Scientist: The target is the FAD assembly factor SdhE from an unclassified Sandarakinorhabdus: MSHDHRLRRLNFRAWHRGTKEADLLIGGFATRYAAGWNDAELRWFEAILDEQDVDVMGWAFGTIAVPPAFQGPLMDDLKKLDYVAVAMR

The starting nanobody, numbered sequentially rather than by an antibody scheme, is: QVQLVESGGGLVQAGGSLRLSCTASGRTSGVRIMAWFRQAPGKERDRVSAIDVNSGKTWYHDSVKGRFTISRDNAKNTVYLQMNSLKPEDTAVYYCAAFVFPGGNILHFDLYWGQGTQVTVSS

Computed backbone of the complex, before any changes:
Amino acid sequence: MSHDHRLRRLNFRAWHRGTKEADLLIGGFATRYAAGWNDAELRWFEAILDEQDVDVMGWAFGTIAVPPAFQGPLMDDLKKLDYVAVAMR
Amino acid sequence: QVQLVESGGGLVQAGGSLRLSCTASGRTSGVRIMAWFRQAPGKERDRVSAIDVNSGKTWYHDSVKGRFTISRDNAKNTVYLQMNSLKPEDTAVYYCAAFVFPGGNILHFDLYWGQGTQVTVSS
Repeated sequence: MSHDHRLRRLNFRAWHRGTKEADLLIGGFATRYAAGWNDAELRWFEAILDEQDVDVMGWAFGTIAVPPAFQGPLMDDLKKLDYVAVAMR
Repeated sequence: QVQLVESGGGLVQAGGSLRLSCTASGRTSGVRIMAWFRQAPGKERDRVSAIDVNSGKTWYHDSVKGRFTISRDNAKNTVYLQMNSLKPEDTAVYYCAAFVFPGGNILHFDLYWGQGTQVTVSS
């Protein structure tokens, strides 16, 4: 799968979570950050997309603990919520 | 709905301090996360700090860690941002934000903004 095809697929998945709020948070994050990601970062985000939205949003807001497997700089970016401000204008 | 009123902005010399306040009013029972964002001219609005008003757990952007402290007074529905060792790059409009989870459901949230308060740090 080409890098461009992989990015298109992950953006589609990120924006089609099934609620407005999850789409904006998860889709907005991908829109803001994904173009600069290397292969490991893409794998991290693809794994995030396989998780339940209630867990991902809890991690982003800080209401539930982040599993060690997902901790790191990209989780720190998810917690910045700077993409939510833009998407929810 | 929630109304947010910020105060405490102003002009300060580099190395100085300011304390921002944000008071929430209205239907505040569902407010879970209160946050400070800032927006410099031509930049996106970035989250600077946040606090879970139930647990007291805090978060800080790396650029402000060790210089800024967020705190809460739940009796007053107020959060504060103590900003020390201010730098010219901290110059921005600072916005208070509240994330509300109706019925405690994190899959559905509302986001409310204050009008912002200007912070200007001169060299």

Colleague: All the structures and binding outcomes here are computed predictions, not measurements.

Scientist: The first candidate is F101P, in CDR3, where Phe101 rests against the target's Phe61. What happens?

Colleague: It is predicted to bind far worse, so the starting design remains the baseline. No reliable binding arrangement emerges. Proline removes an aromatic contact and restricts the backbone, and either could be responsible.

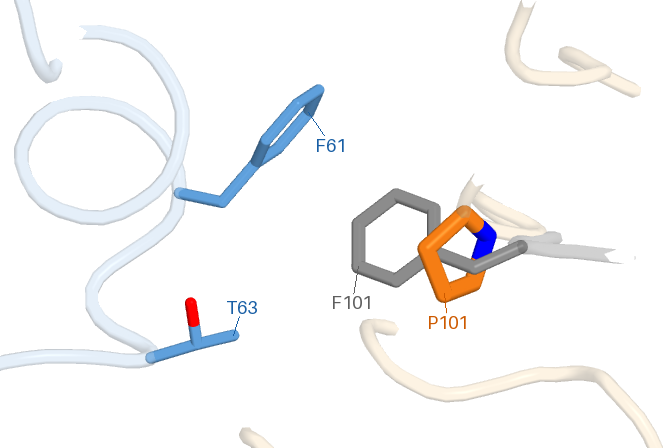
F101P overlaid on the baseline pose, with the old side chain gray, the new one orange, and target Phe61 and Thr63 blue. These views use one predicted model apiece and draw its polar contacts as dashes; only those that persist from model to model count as bonds in the text.

Scientist: What about L107F? Leu107, also in CDR3, touches the target's Asp53 and Val54.

Colleague: That is expected to hurt badly, and the binder cannot be placed with confidence. Phenylalanine is still hydrophobic, so its larger, rigid ring may be the problem.

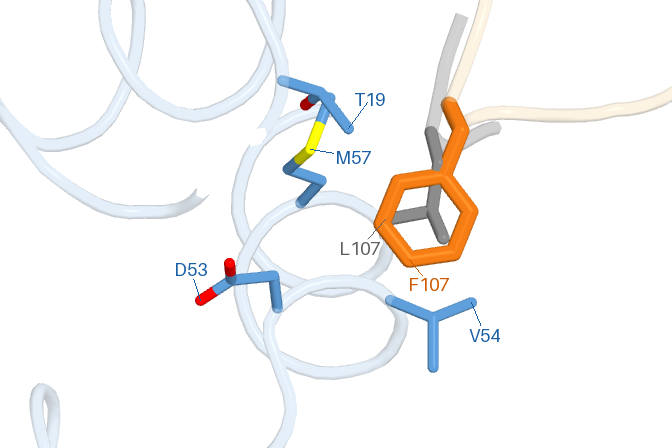
L107F beside target Thr19, Asp53, Val54 and Met57.

Scientist: Suppose that leucine takes L107I, together with F109H. Phe109 in CDR3 contacts the target's Glu21, Met57, Phe61, Val84 and Met88.

Colleague: This is a much poorer predicted binder, with no dependable structure for the complex. Histidine may be too polar for that largely hydrophobic patch, though isoleucine's different branching could also matter.

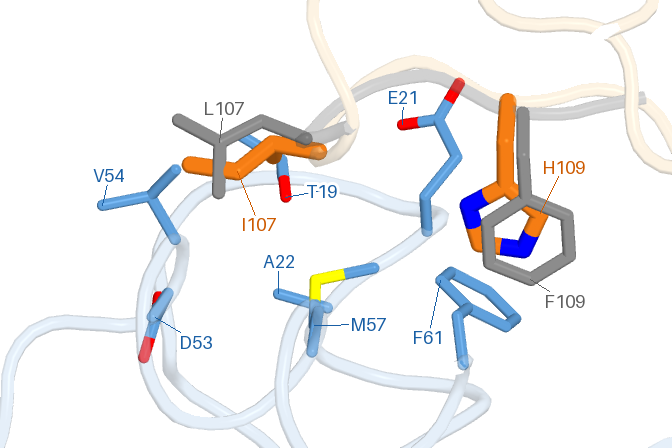
L107I and F109H with target Glu21, Asp53, Val54, Met57 and Phe61.

Scientist: Further along CDR3, Leu111 lies against the target's Met88. What does L111G do?

Colleague: It is predicted to bind better and becomes the baseline. Binder Gly111 and Trp113 both form backbone-to-backbone hydrogen bonds with target Arg89. Binder Ile33 gains contact with target Thr63, and binder Phe99 with target Met88, while binder Arg45 and His108 let go of target Ala85 and Glu21, respectively. Removing the side chain probably lets the target's tail settle along the binder's backbone.

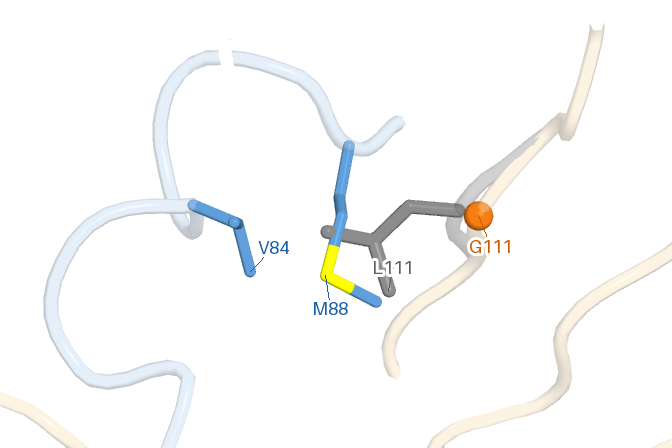
L111G near target Val84 and Met88.

Scientist: So Phe99 in CDR3 now touches the target's Phe61 and Met88. How does F99Y fare?

Colleague: It is predicted to bind much worse. Tyrosine keeps both contacts, but the binder's framework Arg47 loses a backbone hydrogen bond to target Lys80. That hardly explains so large a drop; perhaps the added hydroxyl is buried without a partner.

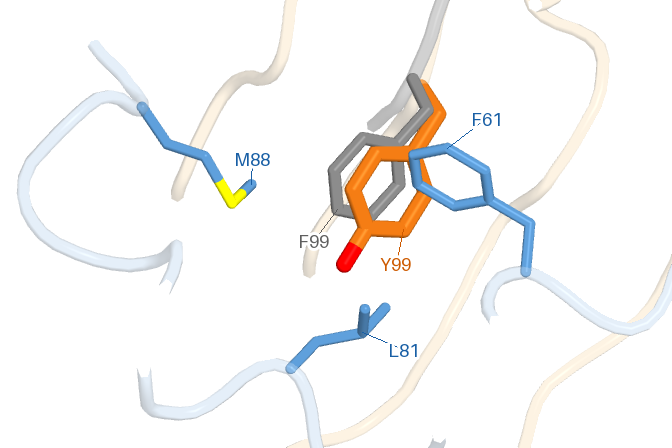
F99Y among target Phe61, Leu81 and Met88.

Scientist: And Y112P? Tyr112 in CDR3 leans on the target's Arg89.

Colleague: The edit is expected to hurt greatly, leaving the binder's placement uncertain. Proline gives up the ring's contact and may distort the backbone between binder Gly111 and Trp113, which both hold that arginine.

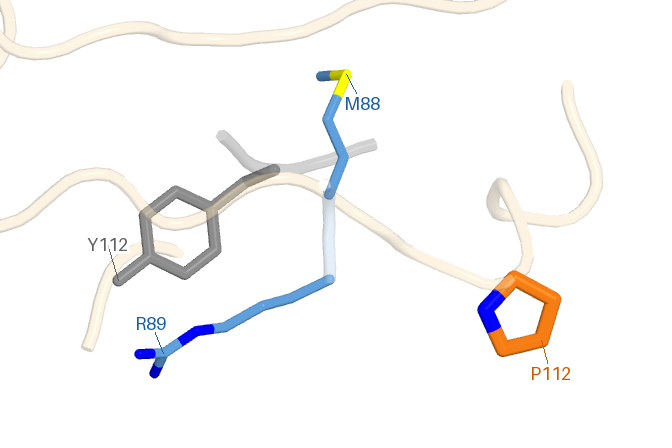
Y112P overlaid on the baseline pose, with target Met88 and Arg89.

Scientist: Ala97, at the base of CDR3, only grazes the target's Met88. What comes of A97V?

Colleague: It makes a poorer predicted binder. Valine finds no consistent target contact. The binder loses Gly111's hydrogen bond to target Arg89, Phe99's contact with target Met88 and Trp113's with target Ala85, and its Arg45 ends up near the similarly charged target Arg89. The extra bulk may shift the surface that receives the target's tail.

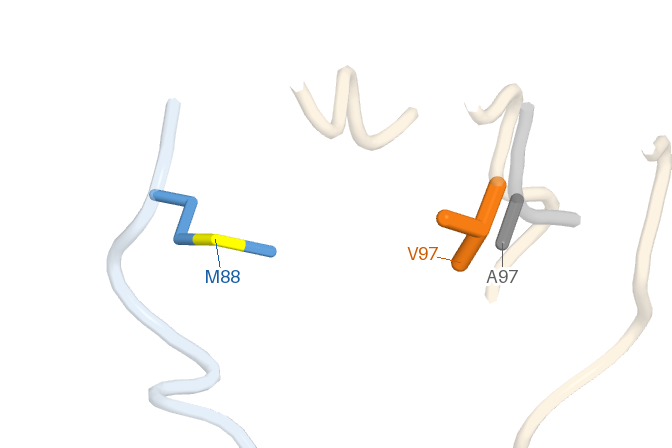
A97V near target Met88.

Scientist: Next is L107Y. In the baseline, binder Leu107 touches target Asp53 and Val54, and its backbone hydrogen-bonds to target Thr19.

Colleague: That candidate is predicted to bind far worse, with no trustworthy arrangement of the two proteins. Taken with the phenylalanine result, it suggests that an aromatic ring fits poorly here.

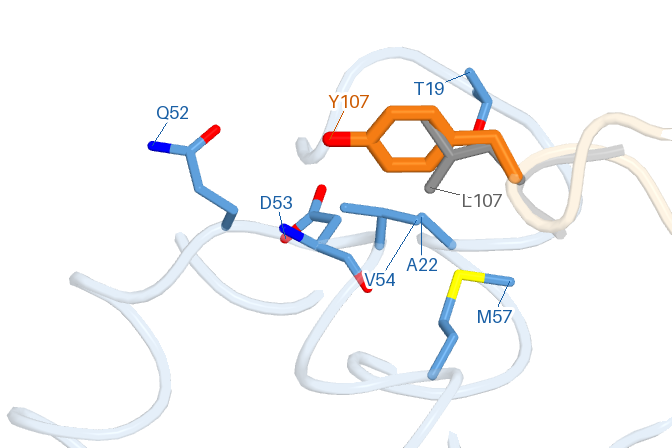
L107Y with target Thr19, Asp53, Val54 and Met57.

Scientist: What about D52Y with F109M? Asp52 in CDR2 just brushes target Thr63, while binder Phe109 sits against target Glu21, Met57 and Phe61.

Colleague: Together they are expected to hurt severely, and the new contacts cannot be read reliably. Flexible methionine may not replace a flat ring, or tyrosine may crowd CDR2. The two effects cannot be separated.

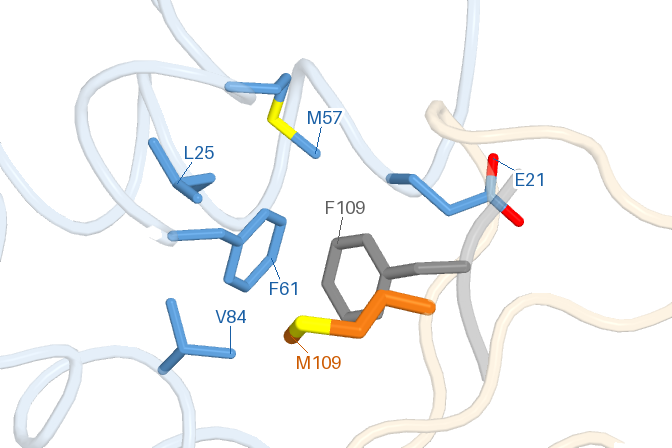
F109M amid target Glu21, Leu25, Met57, Phe61 and Val84.

Scientist: Also in CDR2, Lys57 makes glancing contact with the target's Gly62, Ile64 and Ala65. What does K57R change?

Colleague: It gives a far better predicted binder, and the baseline now carries both L111G and K57R. Arg57 settles against target Ile64 and Ala65. The charge is unchanged, so arginine's longer reach and broad, flat end probably suit this target loop, although the contact change is modest for such a gain.

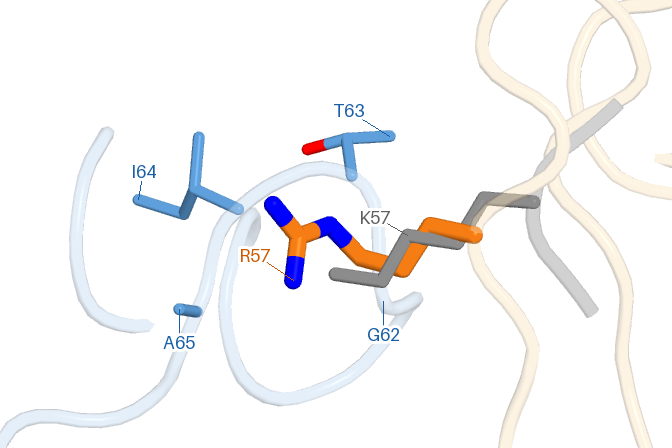
K57R alongside target Gly62, Thr63, Ile64 and Ala65.

Scientist: Then comes D52N with Y112D. Binder Asp52 skims target Gly62 and Thr63, and binder Tyr112 still rests on target Arg89.

Colleague: The candidate is predicted to bind much worse, and no convincing complex forms. Aspartate might seem a natural partner for arginine, but it lacks tyrosine's packing surface. That could explain the loss, though the CDR2 edit may contribute.

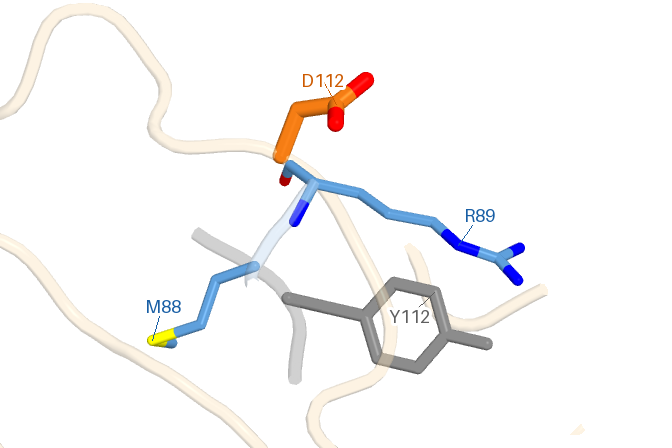
Y112D overlaid on the baseline pose, beside target Met88 and Arg89.

Scientist: How about I33L with I106P? Ile33 in CDR1 contacts target Phe61 and Thr63, and Ile106 in CDR3 contacts target Val54, Met57 and Phe61.

Colleague: The pair is expected to help, and both edits join the baseline. Pro106 keeps the same partners, while Leu33 keeps only target Phe61. Binder Phe101 picks up target Thr63, and binder Asp46 and Phe99 lose target Lys80 and Leu81, respectively. Proline may steady the loop while preserving its hydrophobic fit against the target helix, but neither edit can take the credit alone.

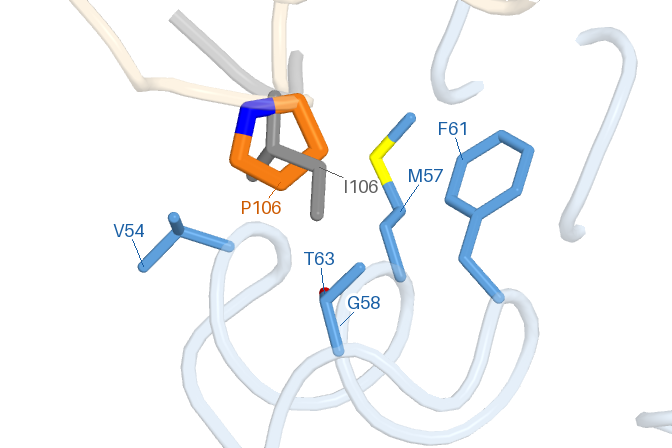
I106P with target Val54, Met57, Gly58, Phe61 and Thr63.

Scientist: From there, take L33D with F109L. Binder Leu33 touches target Phe61, and binder Phe109 meets target Glu21, Met57, Phe61 and Ala87.

Colleague: That is a far poorer predicted binder, whose position on the target is unresolved. Both edits plausibly erode the hydrophobic cover around target Phe61, one by adding a charge and the other by removing a ring.

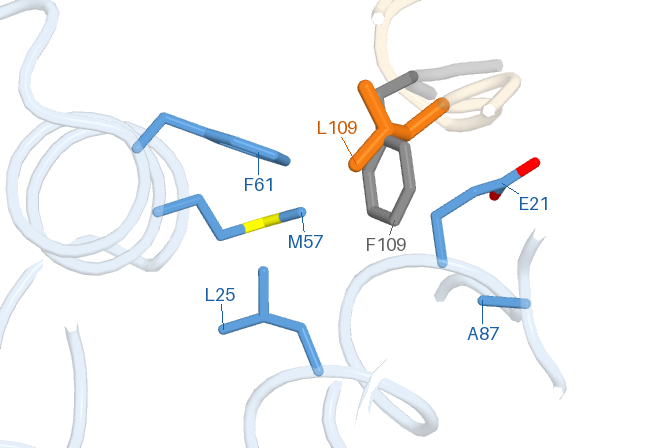
F109L overlaid on the baseline pose, with target Glu21, Met57, Phe61 and Ala87.

Scientist: What if the binder's Leu33, against target Phe61, changes alone, as L33Y?

Colleague: It is predicted to bind far worse. Tyr33 touches target Phe61 and Thr63, hydrogen-bonding to the former's backbone and to the latter. However, binder Arg32 and Phe101 lose their packing against target Thr63, and binder Pro106 loses target Met57. The larger ring seems to gain its contacts by displacing its neighbours.

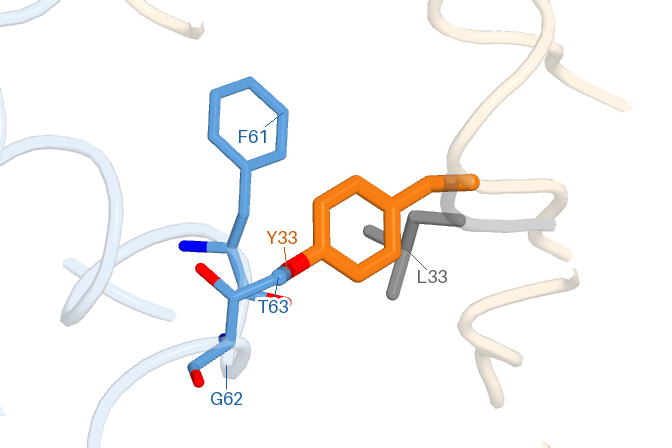
L33Y beside target Phe61, Gly62 and Thr63.

Scientist: And F109D on its own, replacing the binder ring that meets target Glu21, Met57, Phe61 and Ala87?

Colleague: It is expected to hurt a great deal, and no clear binding arrangement remains. Aspartate probably leaves the hydrophobic patch unfilled while putting a negative charge near target Glu21.

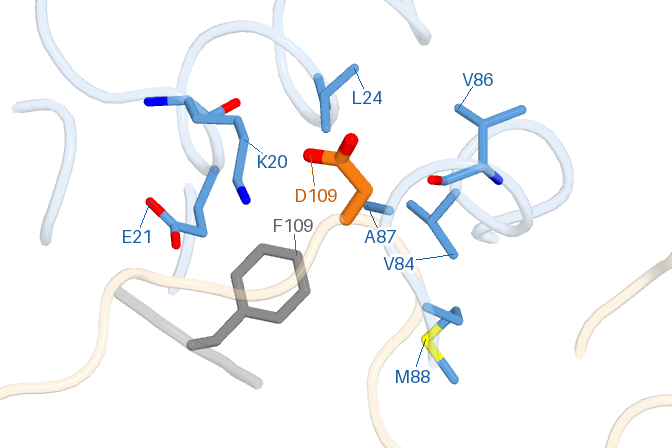
F109D overlaid on the baseline pose, near target Glu21, Val84, Ala87 and Met88.

Scientist: Binder Gly111 shares a backbone hydrogen bond with target Arg89. What happens with G111R?

Colleague: The result is a much poorer predicted binder that cannot be reliably positioned, so the baseline stands. As glycine also outperforms leucine here, bulk probably obstructs the target's tail, and the positive charge may repel target Arg89 as well.

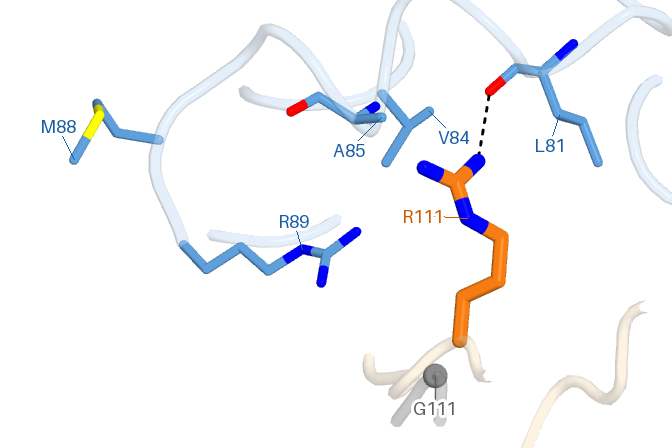
G111R among target Leu81, Val84, Ala85, Met88 and Arg89.

Scientist: Which design comes out best overall?

Colleague: The one carrying I33L, K57R, I106P and L111G. It is predicted to bind far better than the start, with a confidently modelled interface: QVQLVESGGGLVQAGGSLRLSCTASGRTSGVRLMAWFRQAPGKERDRVSAIDVNSGRTWYHDSVKGRFTISRDNAKNTVYLQMNSLKPEDTAVYYCAAFVFPGGNPLHFDGYWGQGTQVTVSS

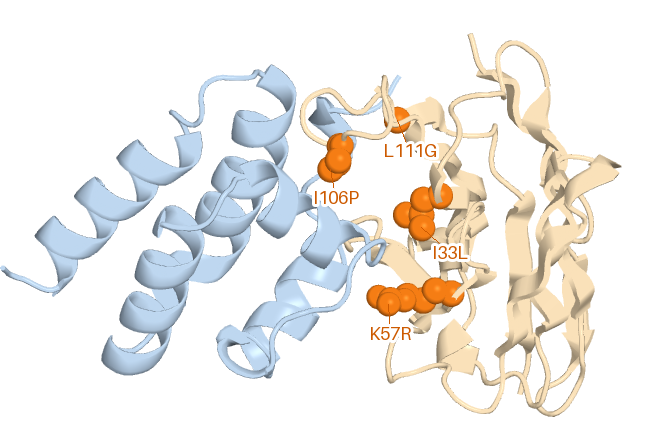
The whole final complex, with the target pale blue, the binder pale orange and the side chains that differ from the start as orange spheres.

Scientist: So what does this target want from a binder?

Colleague: The predictions favor hydrophobic cover over the target helix bearing Val54, Met57 and Phe61. The binder supplies it with Phe99, Phe101 and Phe109, plus nonpolar, nonaromatic side chains at 33 and 106, where leucine and proline are favored as a pair. Nearby, binder Leu107 meets target Asp53 and Thr19, and binder Arg57 reaches the target loop at Ala65.

At the target's tail, they favor glycine at binder position 111, with Tyr112 resting on target Arg89, Trp113 bonding to its backbone and Asp110 forming a salt bridge with it. The binder's framework Phe37, Arg47, Trp59 and His61 also engage target Lys79 to Leu81, though no edit probes them.

The predictions disfavor aromatic rings at binder position 107, tyrosine at 33 or 99, proline at 101 or 112, and added bulk at 97 or 111. They also favor keeping Phe109: every candidate that replaces it is predicted to bind far worse, although only aspartate is tried alone.